# Interface changes in a nanobody against an XRE-family transcriptional regulator

The target is a Planctomycetota transcriptional regulator with an XRE-family helix-turn-helix domain, represented by this sequence: MKQVDVKAKFGQRLRDIRNQMGWSQEHLAAVVGLDRSYVGGVERGERNISIENICKLAEALEINPAVLFEQWGT

The starting binder is a nanobody (VHH): QVQLVESGGGLVQAGGSLRLSCAASGFDFSDYNIAWYRQAPGKEREWVAAISSKRGEPKYADSVKGRFTISRDNAKNTVYLQMNSLKPEDTAVYYCYVVTEDNYWGQGTQVTVSA

Folding the sequences together gives this model.
Amino acid sequence: MKQVDVKAKFGQRLRDIRNQMGWSQEHLAAVVGLDRSYVGGVERGERNISIENICKLAEALEINPAVLFEQWGT
Amino acid sequence: QVQLVESGGGLVQAGGSLRLSCAASGFDFSDYNIAWYRQAPGKEREWVAAISSKRGEPKYADSVKGRFTISRDNAKNTVYLQMNSLKPEDTAVYYCYVVTEDNYWGQGTQVTVSA
């Protein structure tokens, strides 16, 4: 396994969880209070998301923040 | 630790109703977001509905909106899918899934809707 791009792994995990909930990027952004384009960028691995925003996403999705770091596959 | 058992499937005529159950053991179901998926023969597994753990917020695929209702009963550690106005296109194996618990699918319950 090559050195993991952590932004890409986090972004894919976030997208997977959002899809399992049936939420659009727009819906997630509205619940968390972030811009839709920002959420999209995080999911594509284009942004280095802050700890504060990670926790806001987890709260919006009603999960433990640790869940966003599981199942990265390395 | 997660153990899920789907039930309530069967054969029903178009326009009929069925209520599916997803019972969990080995954990407190009320802490988890739950989704229903379905898979028709020769097709990929399709998301149907989900319900959030704390707010109980339901979401539905456009194809089932207005006909299906997802609910949860924390006292019974169970999530339900009430399926009304069933159509032949709803024919599939229905699976419940604990959101965030990859690879933890139930065995599924067959729903067959005849014309």
């Amino acid at each position: 396994m090559k050195q993991v791009d952590v932004k890409a792994k986090f972004g894919q995990r976030l997208r997977d969880i959002r899809n399992q909930m049936g939420w659009s990027q727009e819906h997630l952004a509205a619940v968390v209070g972030l811009d839709r384009s920002y959420v999209g960028g995080v999911e594509r691995g284009e942004r280095n998301i802050s700890i504060e925003n990670i926790c806001k996403l987890a709260e919006a999705l009603e999960i433990n923040p640790a869940v966003l770091f599981e199942q990265w596959g390395t | 630790q997660v153990q899920l058992v789907e039930s309530g499937g069967g054969l029903v005529q178009a326009g009929g109703s069925l209520r599916l159950s997803c019972a969990a053991s080995g954990f407190d179901f009320s802490d988890y977001n739950i989704a229903w998926y379905r898979q028709a023969p020769g097709k990929e597994r399709e998301w149907v509905a989900a319900i959030s753990s704390k707010r109980g917020e339901p979401k539905y695929a456009d194809s089932v909106k207005g006909r299906f209702t997802i609910s949860r009963d924390n006292a019974k550690n169970t999530v339900y899918l009430q399926m009304n106005s069933l159509k032949p296109e709803d024919t599939a194996v229905y699976y419940c899934y604990v959101v965030t618990e990859d690879n933890y699918w139930g065995q599924g319950t067959q729903v067959t809707v005849s014309a």

The site is largely helical and includes target Q20 and M21, flanked by target loop residues G22, W23 and E62. Initially, binder N33, W47, A50 and V99 surround target M21, CDR2 hydrogen-bonds to target E62, and CDR3 reaches target R13, I17 and Q20.

All structures and binding changes are computed predictions, not measurements. Each variant is built on and compared with the template, the best design so far. Numbering is sequential along each chain, not by an antibody scheme, and residues belong to the binder unless marked as the target's.

## 1. R55N/K59F

In CDR2, R55 forms a salt bridge with target E62 and hydrogen-bonds to the target A60 backbone, while K59 lies against target W23 and H27. The modelled interaction gets much weaker. No reliable pose emerges, though losing the charge pair is a plausible cause.

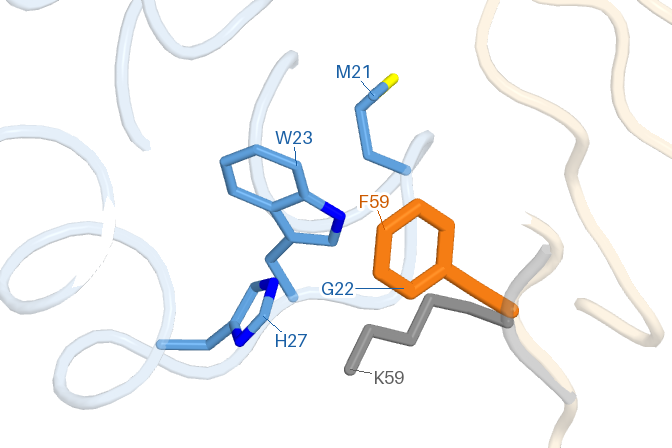
K59F overlaid on the template's pose, with the old side chain gray, the new one orange, and target M21, G22, W23 and H27 blue. These views use one predicted model apiece and draw its polar contacts as dashes; the text follows the consensus of the predictions, so the two can differ.

## 2. A50V/Y97R

A50 in CDR2 touches target M21, and Y97 in CDR3 rests on target Q20. The pair is predicted to be strongly deleterious, and the binder cannot be placed with confidence. Valine may crowd the methionine, or arginine may poorly replace the flat aromatic surface.

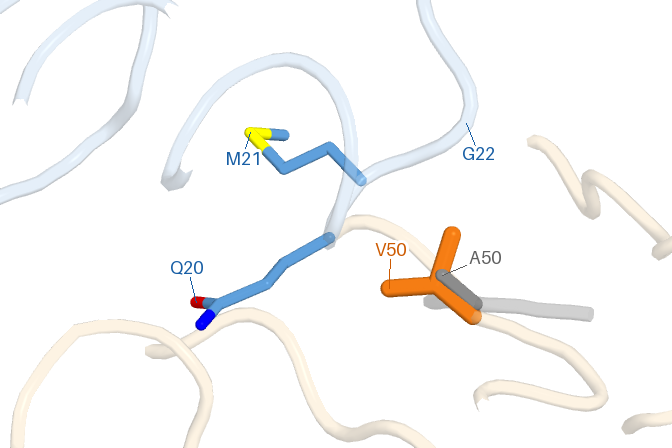
A50V beside target Q20, M21 and G22.

## 3. S52H/V99Y

S52 in CDR2 hydrogen-bonds to target E62, while V99 in CDR3 contacts target Q20 and M21. These changes are predicted to be very harmful. The pose is uncertain, but either ring could be too large for the space it inherits.

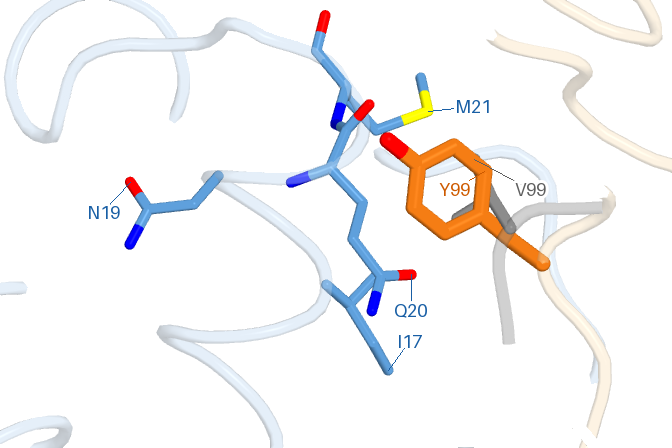
V99Y overlaid on the template's pose, with target I17, N19, Q20 and M21.

## 4. N33F/V99F

N33 in CDR1 touches target M21 and hydrogen-bonds to the target L61 backbone, and V99 meets the same methionine. With both replaced, the modelled interaction weakens sharply and has no dependable geometry. Aromatic rings often pair well with methionine, but two may overfill this space.

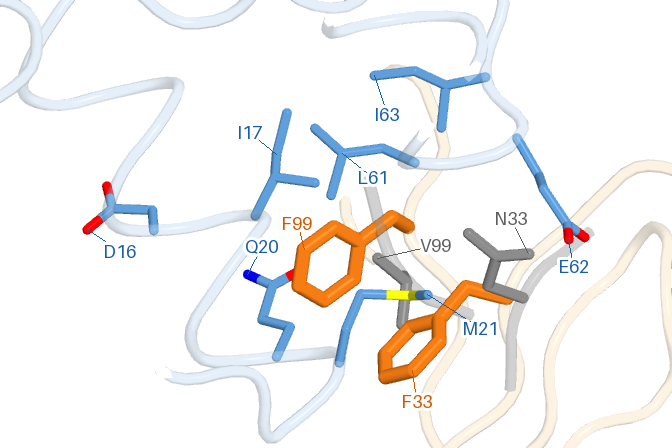
N33F/V99F overlaid on the template's pose, with target D16, I17, Q20, M21, L61, E62 and I63.

## 5. S52N/E57S/K59Q/V99Y

S52 and E57 hydrogen-bond to target E62 and H27, respectively. K59 contacts target W23 and H27, and V99 contacts target Q20 and M21. The set is predicted to be highly deleterious, leaving no credible pose. An aromatic residue at 99 is again a suspect, although three CDR2 changes accompany it.

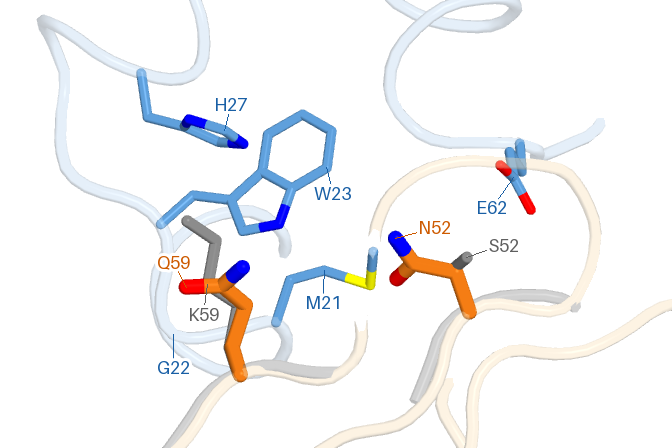
K59Q and S52N overlaid on the template's pose, with target M21, G22, W23, H27 and E62.

## 6. S52G/S53M/R55K/D102R

S52, S53 and R55 all engage target E62, and D102 in CDR3 forms a salt bridge with target R13. The modelled interaction becomes far weaker, with the binder's placement unresolved. Possible causes are the loss of both serine hydroxyls and repulsion between R102 and target R13.

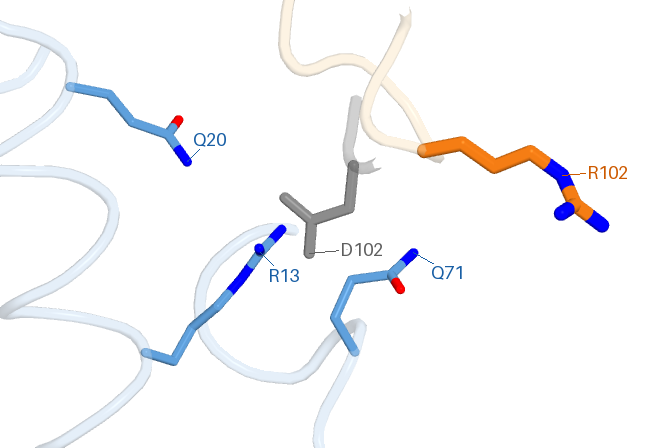
D102R overlaid on the template's pose, with target R13, Q20 and Q71.

## 7. P58T/E101R

Neither P58 in CDR2 nor E101 in CDR3 touches the target consistently. The pair is predicted to be beneficial and becomes the template. The new residues also lack stable contacts, while E57 gains packing against target W23 and D102 loses it with target Q71. These contacts do not clearly explain the gain, which might reflect altered loop flexibility or overall charge.

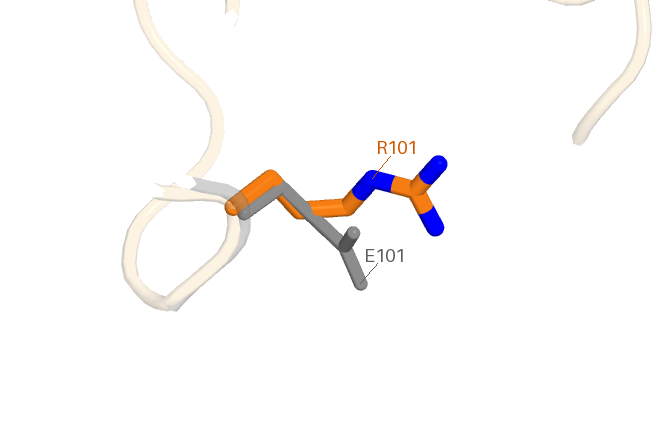
E101R, with no target residue near enough to draw.

## 8. N33I/E57S

N33 contacts target M21 and the target L61 backbone, while E57 contacts target W23 and H27. Replacing them is predicted to be very harmful. In a shifted pose, I33 lies against target Q20, M21 and I63, S57 hydrogen-bonds to target E62, and Y32 reaches target V67 and E70. However, S53 and K54 lose hydrogen bonds to target E62, which may outweigh those additions.

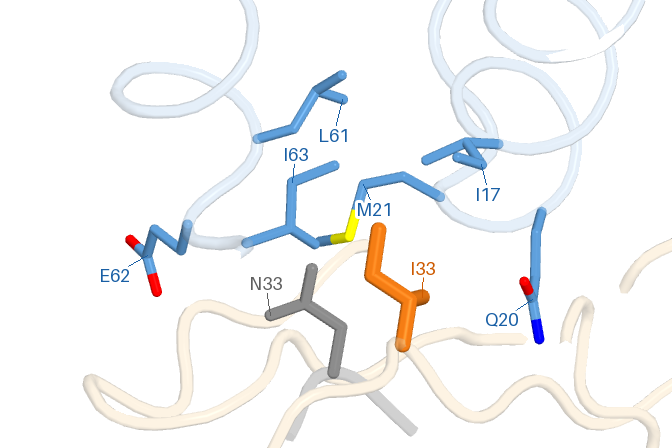
N33I among target I17, Q20, M21, L61, E62 and I63.

## 9. N33I/V99L

N33 and V99 both touch target M21, with N33 also bonding to the target L61 backbone. The modelled interaction gets much weaker, and no trustworthy pose results. This template may not accommodate extra aliphatic bulk together with the loss of that bond.

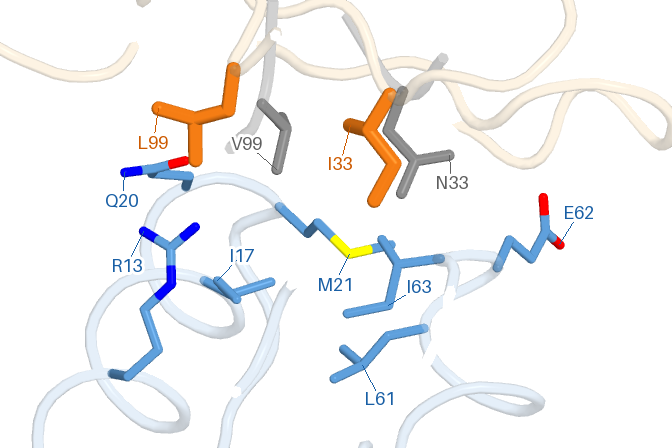
N33I/V99L overlaid on the template's pose, with target R13, I17, Q20, M21, L61, E62 and I63.

## 10. S52A/K54I/E57S/V99L

S52 and K54 engage target E62, E57 contacts target W23 and H27, and V99 sits on target Q20 and M21. The modelled interaction gets stronger, and all four changes enter the template.

The pose shifts. A52 now contacts target M21 and E62, I54 covers target E62 and I63, S57 hydrogen-bonds to target E62, and L99 reaches target D16 and I17. Y32 gains target V67 and E70, while S53 loses its earlier bonds to target E62 and R55 its bond to target A60. Variant 8 has the same Y32 contacts, so these alone cannot explain the gain. Nonpolar residues at 52 and 54 may suit the shifted pose, but no change is isolated.

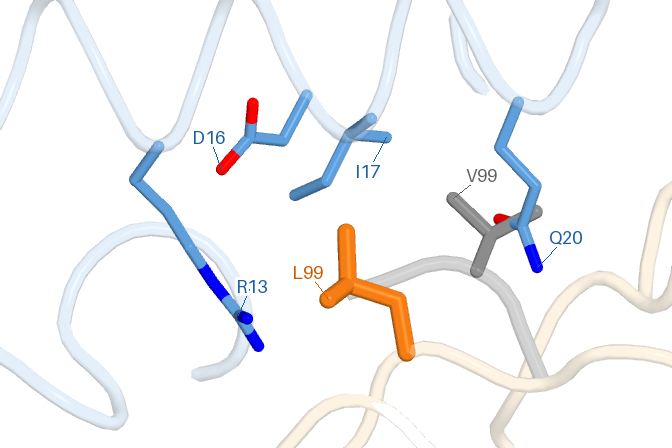
V99L with the old binder overlaid on the new pose, beside target R13, D16, I17 and Q20.

## 11. N33I/S53A/S57R/T100S

N33 contacts target Q20, M21 and L61, S53 and S57 hydrogen-bond to target E62, and the T100 backbone bonds to target R13. The combination is predicted to be neutral, so the template stays. I33 adds packing against target I63, A53 makes a backbone bond with target E62, and R57 pairs with that glutamate while touching target W23. S100 and N103 bond to target Q71, but R101 loses its bond there and K59 its packing on target G22. Gains and losses may cancel.

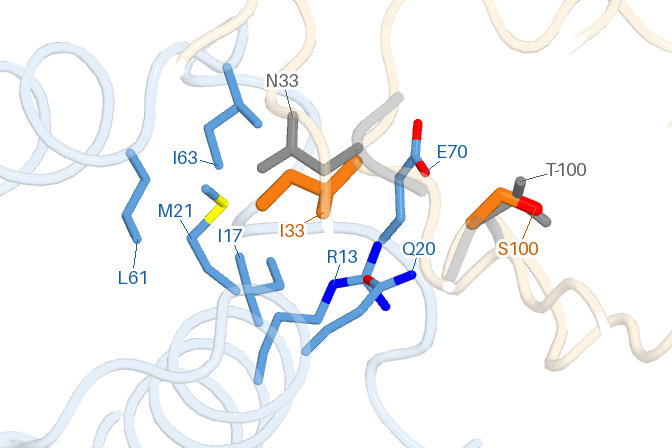
N33I and T100S with target R13, I17, Q20, M21, L61, I63 and E70.

## 12. N33I/S53A

The N33 and S53 side chains hydrogen-bond to the target backbone at L61 and E62, respectively, and N33 also touches target M21. This pair is predicted to be helpful and is carried forward. I33 keeps a backbone bond to target Q20 and nestles against target Q20, M21 and I63, while A53 only grazes target E62.

Hydrophobic packing plausibly repays the lost bonds. Given variants 8 and 9, any benefit of I33 appears to depend on its neighbours. Comparison with variant 11 indicates that S57R/T100S together erase the gain.

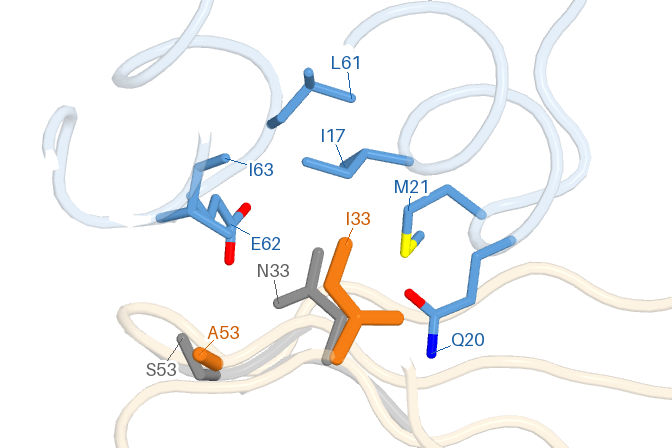
N33I/S53A with target I17, Q20, M21, L61, E62 and I63.

## 13. Y97W/L99F

In CDR3, Y97 rests on target Q20 and L99 on target D16. Enlarging both is predicted to be strongly deleterious. Each keeps its packing partner and adds a backbone bond to target Q20, and F99 adds another to target R13. The contacts do not explain the loss, although it matches the other variants with an aromatic residue at 99.

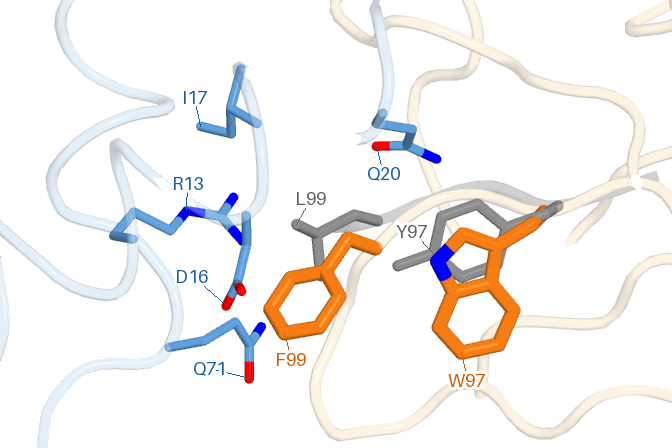
Y97W/L99F with target R13, D16, I17, Q20 and Q71.

## 14. A52N/G56A

A52 fits against target M21 and E62, and the G56 backbone hydrogen-bonds to target E62. The modelled interaction is far weaker after these changes. N52 retains the packing and bonds to the target L61 backbone, but A56 loses its bond and scarcely meets target E62. The loop may need glycine's flexibility, or asparagine may be too bulky at 52.

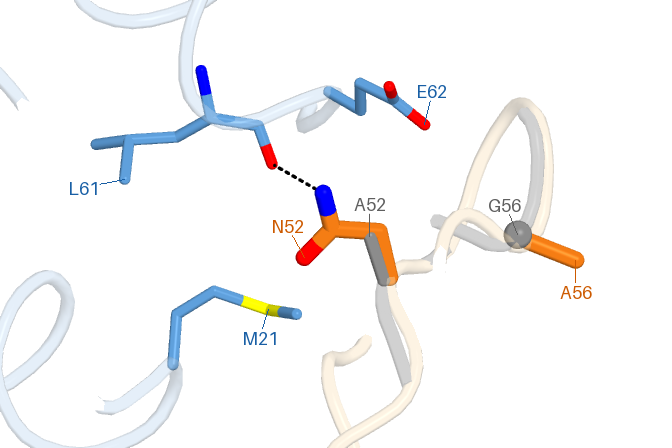
A52N/G56A with target M21, L61 and E62.

## 15. A35N/I54V/R55Y/S57K

A35 in CDR1 only brushes target Q20. I54, R55 and S57 all hold target E62, with I54 also touching target I63 and R55 pairing with target E59. The changes are predicted to be severely harmful and yield no convincing pose. Losing the R55 salt bridges may contribute, as might any of the other changes.

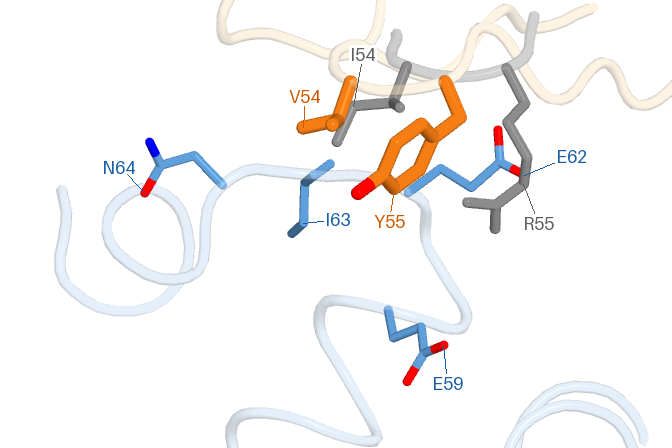
I54V and R55Y with target E59, E62, I63 and N64.

## 16. A50D/I51L/K59R/Y97F

A50 contacts target M21, which I51 hardly reaches. K59 spans target M21, G22 and W23, and Y97 lies on target Q20. The modelled interaction weakens greatly, and the pose is undetermined. Placing a charged aspartate against methionine is a likely penalty, though its effect cannot be separated from the rest.

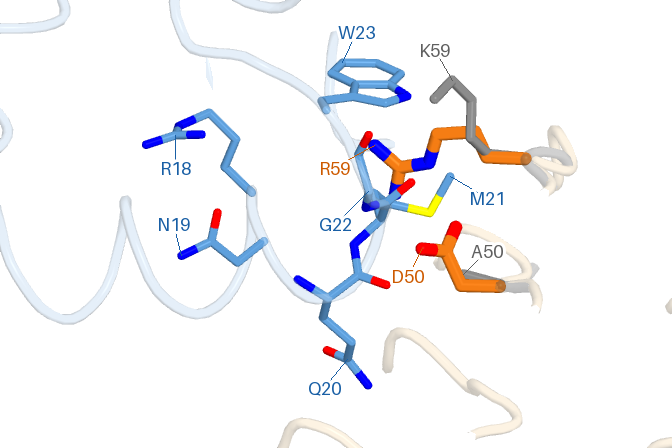
K59R and A50D overlaid on the template's pose, with target R18, N19, Q20, M21, G22 and W23.

## Final design and what the predictions favor

The best design is variant 12, which carries N33I/S52A/S53A/K54I/E57S/P58T/V99L/E101R relative to the start: QVQLVESGGGLVQAGGSLRLSCAASGFDFSDYIIAWYRQAPGKEREWVAAIAAIRGSTKYADSVKGRFTISRDNAKNTVYLQMNSLKPEDTAVYYCYVLTRDNYWGQGTQVTVSA

Its modelled interaction is much stronger than the starting nanobody's, and the interface is predicted with moderate confidence.

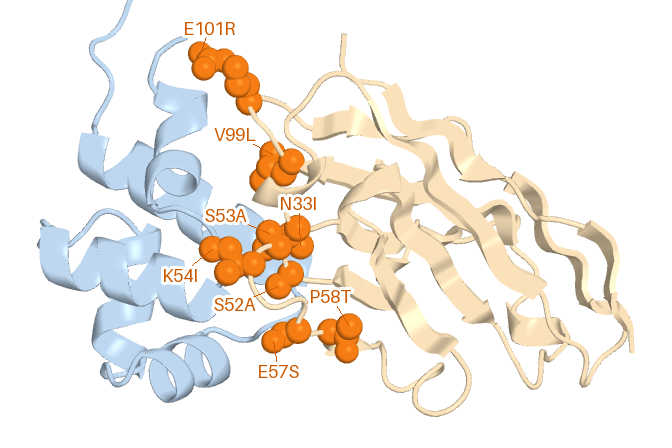
The whole final complex, with the target pale blue, the binder pale orange and side chains that differ from the start as orange spheres.

The predictions favor a close-fitting, mostly nonpolar surface around target M21, built from small A50 and A52, aliphatic I33, aromatic W47 and the long side chain of K59. I33 is favored only alongside A53 and the remodelled loops of variant 10. Target E62 is best served by hydrogen-bond donors and positive charge, supplied by the CDR2 backbone, the S57 hydroxyl and R55, with I54 packed alongside. Along the helices, aromatic Y32 meets target V67 and E70, Y97 meets target Q20, aliphatic L99 meets target D16, and the T100 backbone holds target R13.

Because every variant combines changes, the cautions are inferences. The predictions disfavor variants with an aromatic residue at 33 or 99, larger side chains at 50 or 52, or replacements of R55, G56, K59 or Y97. Overall, they favor modest side-chain bulk around target M21 and an intact ring of donors around target E62.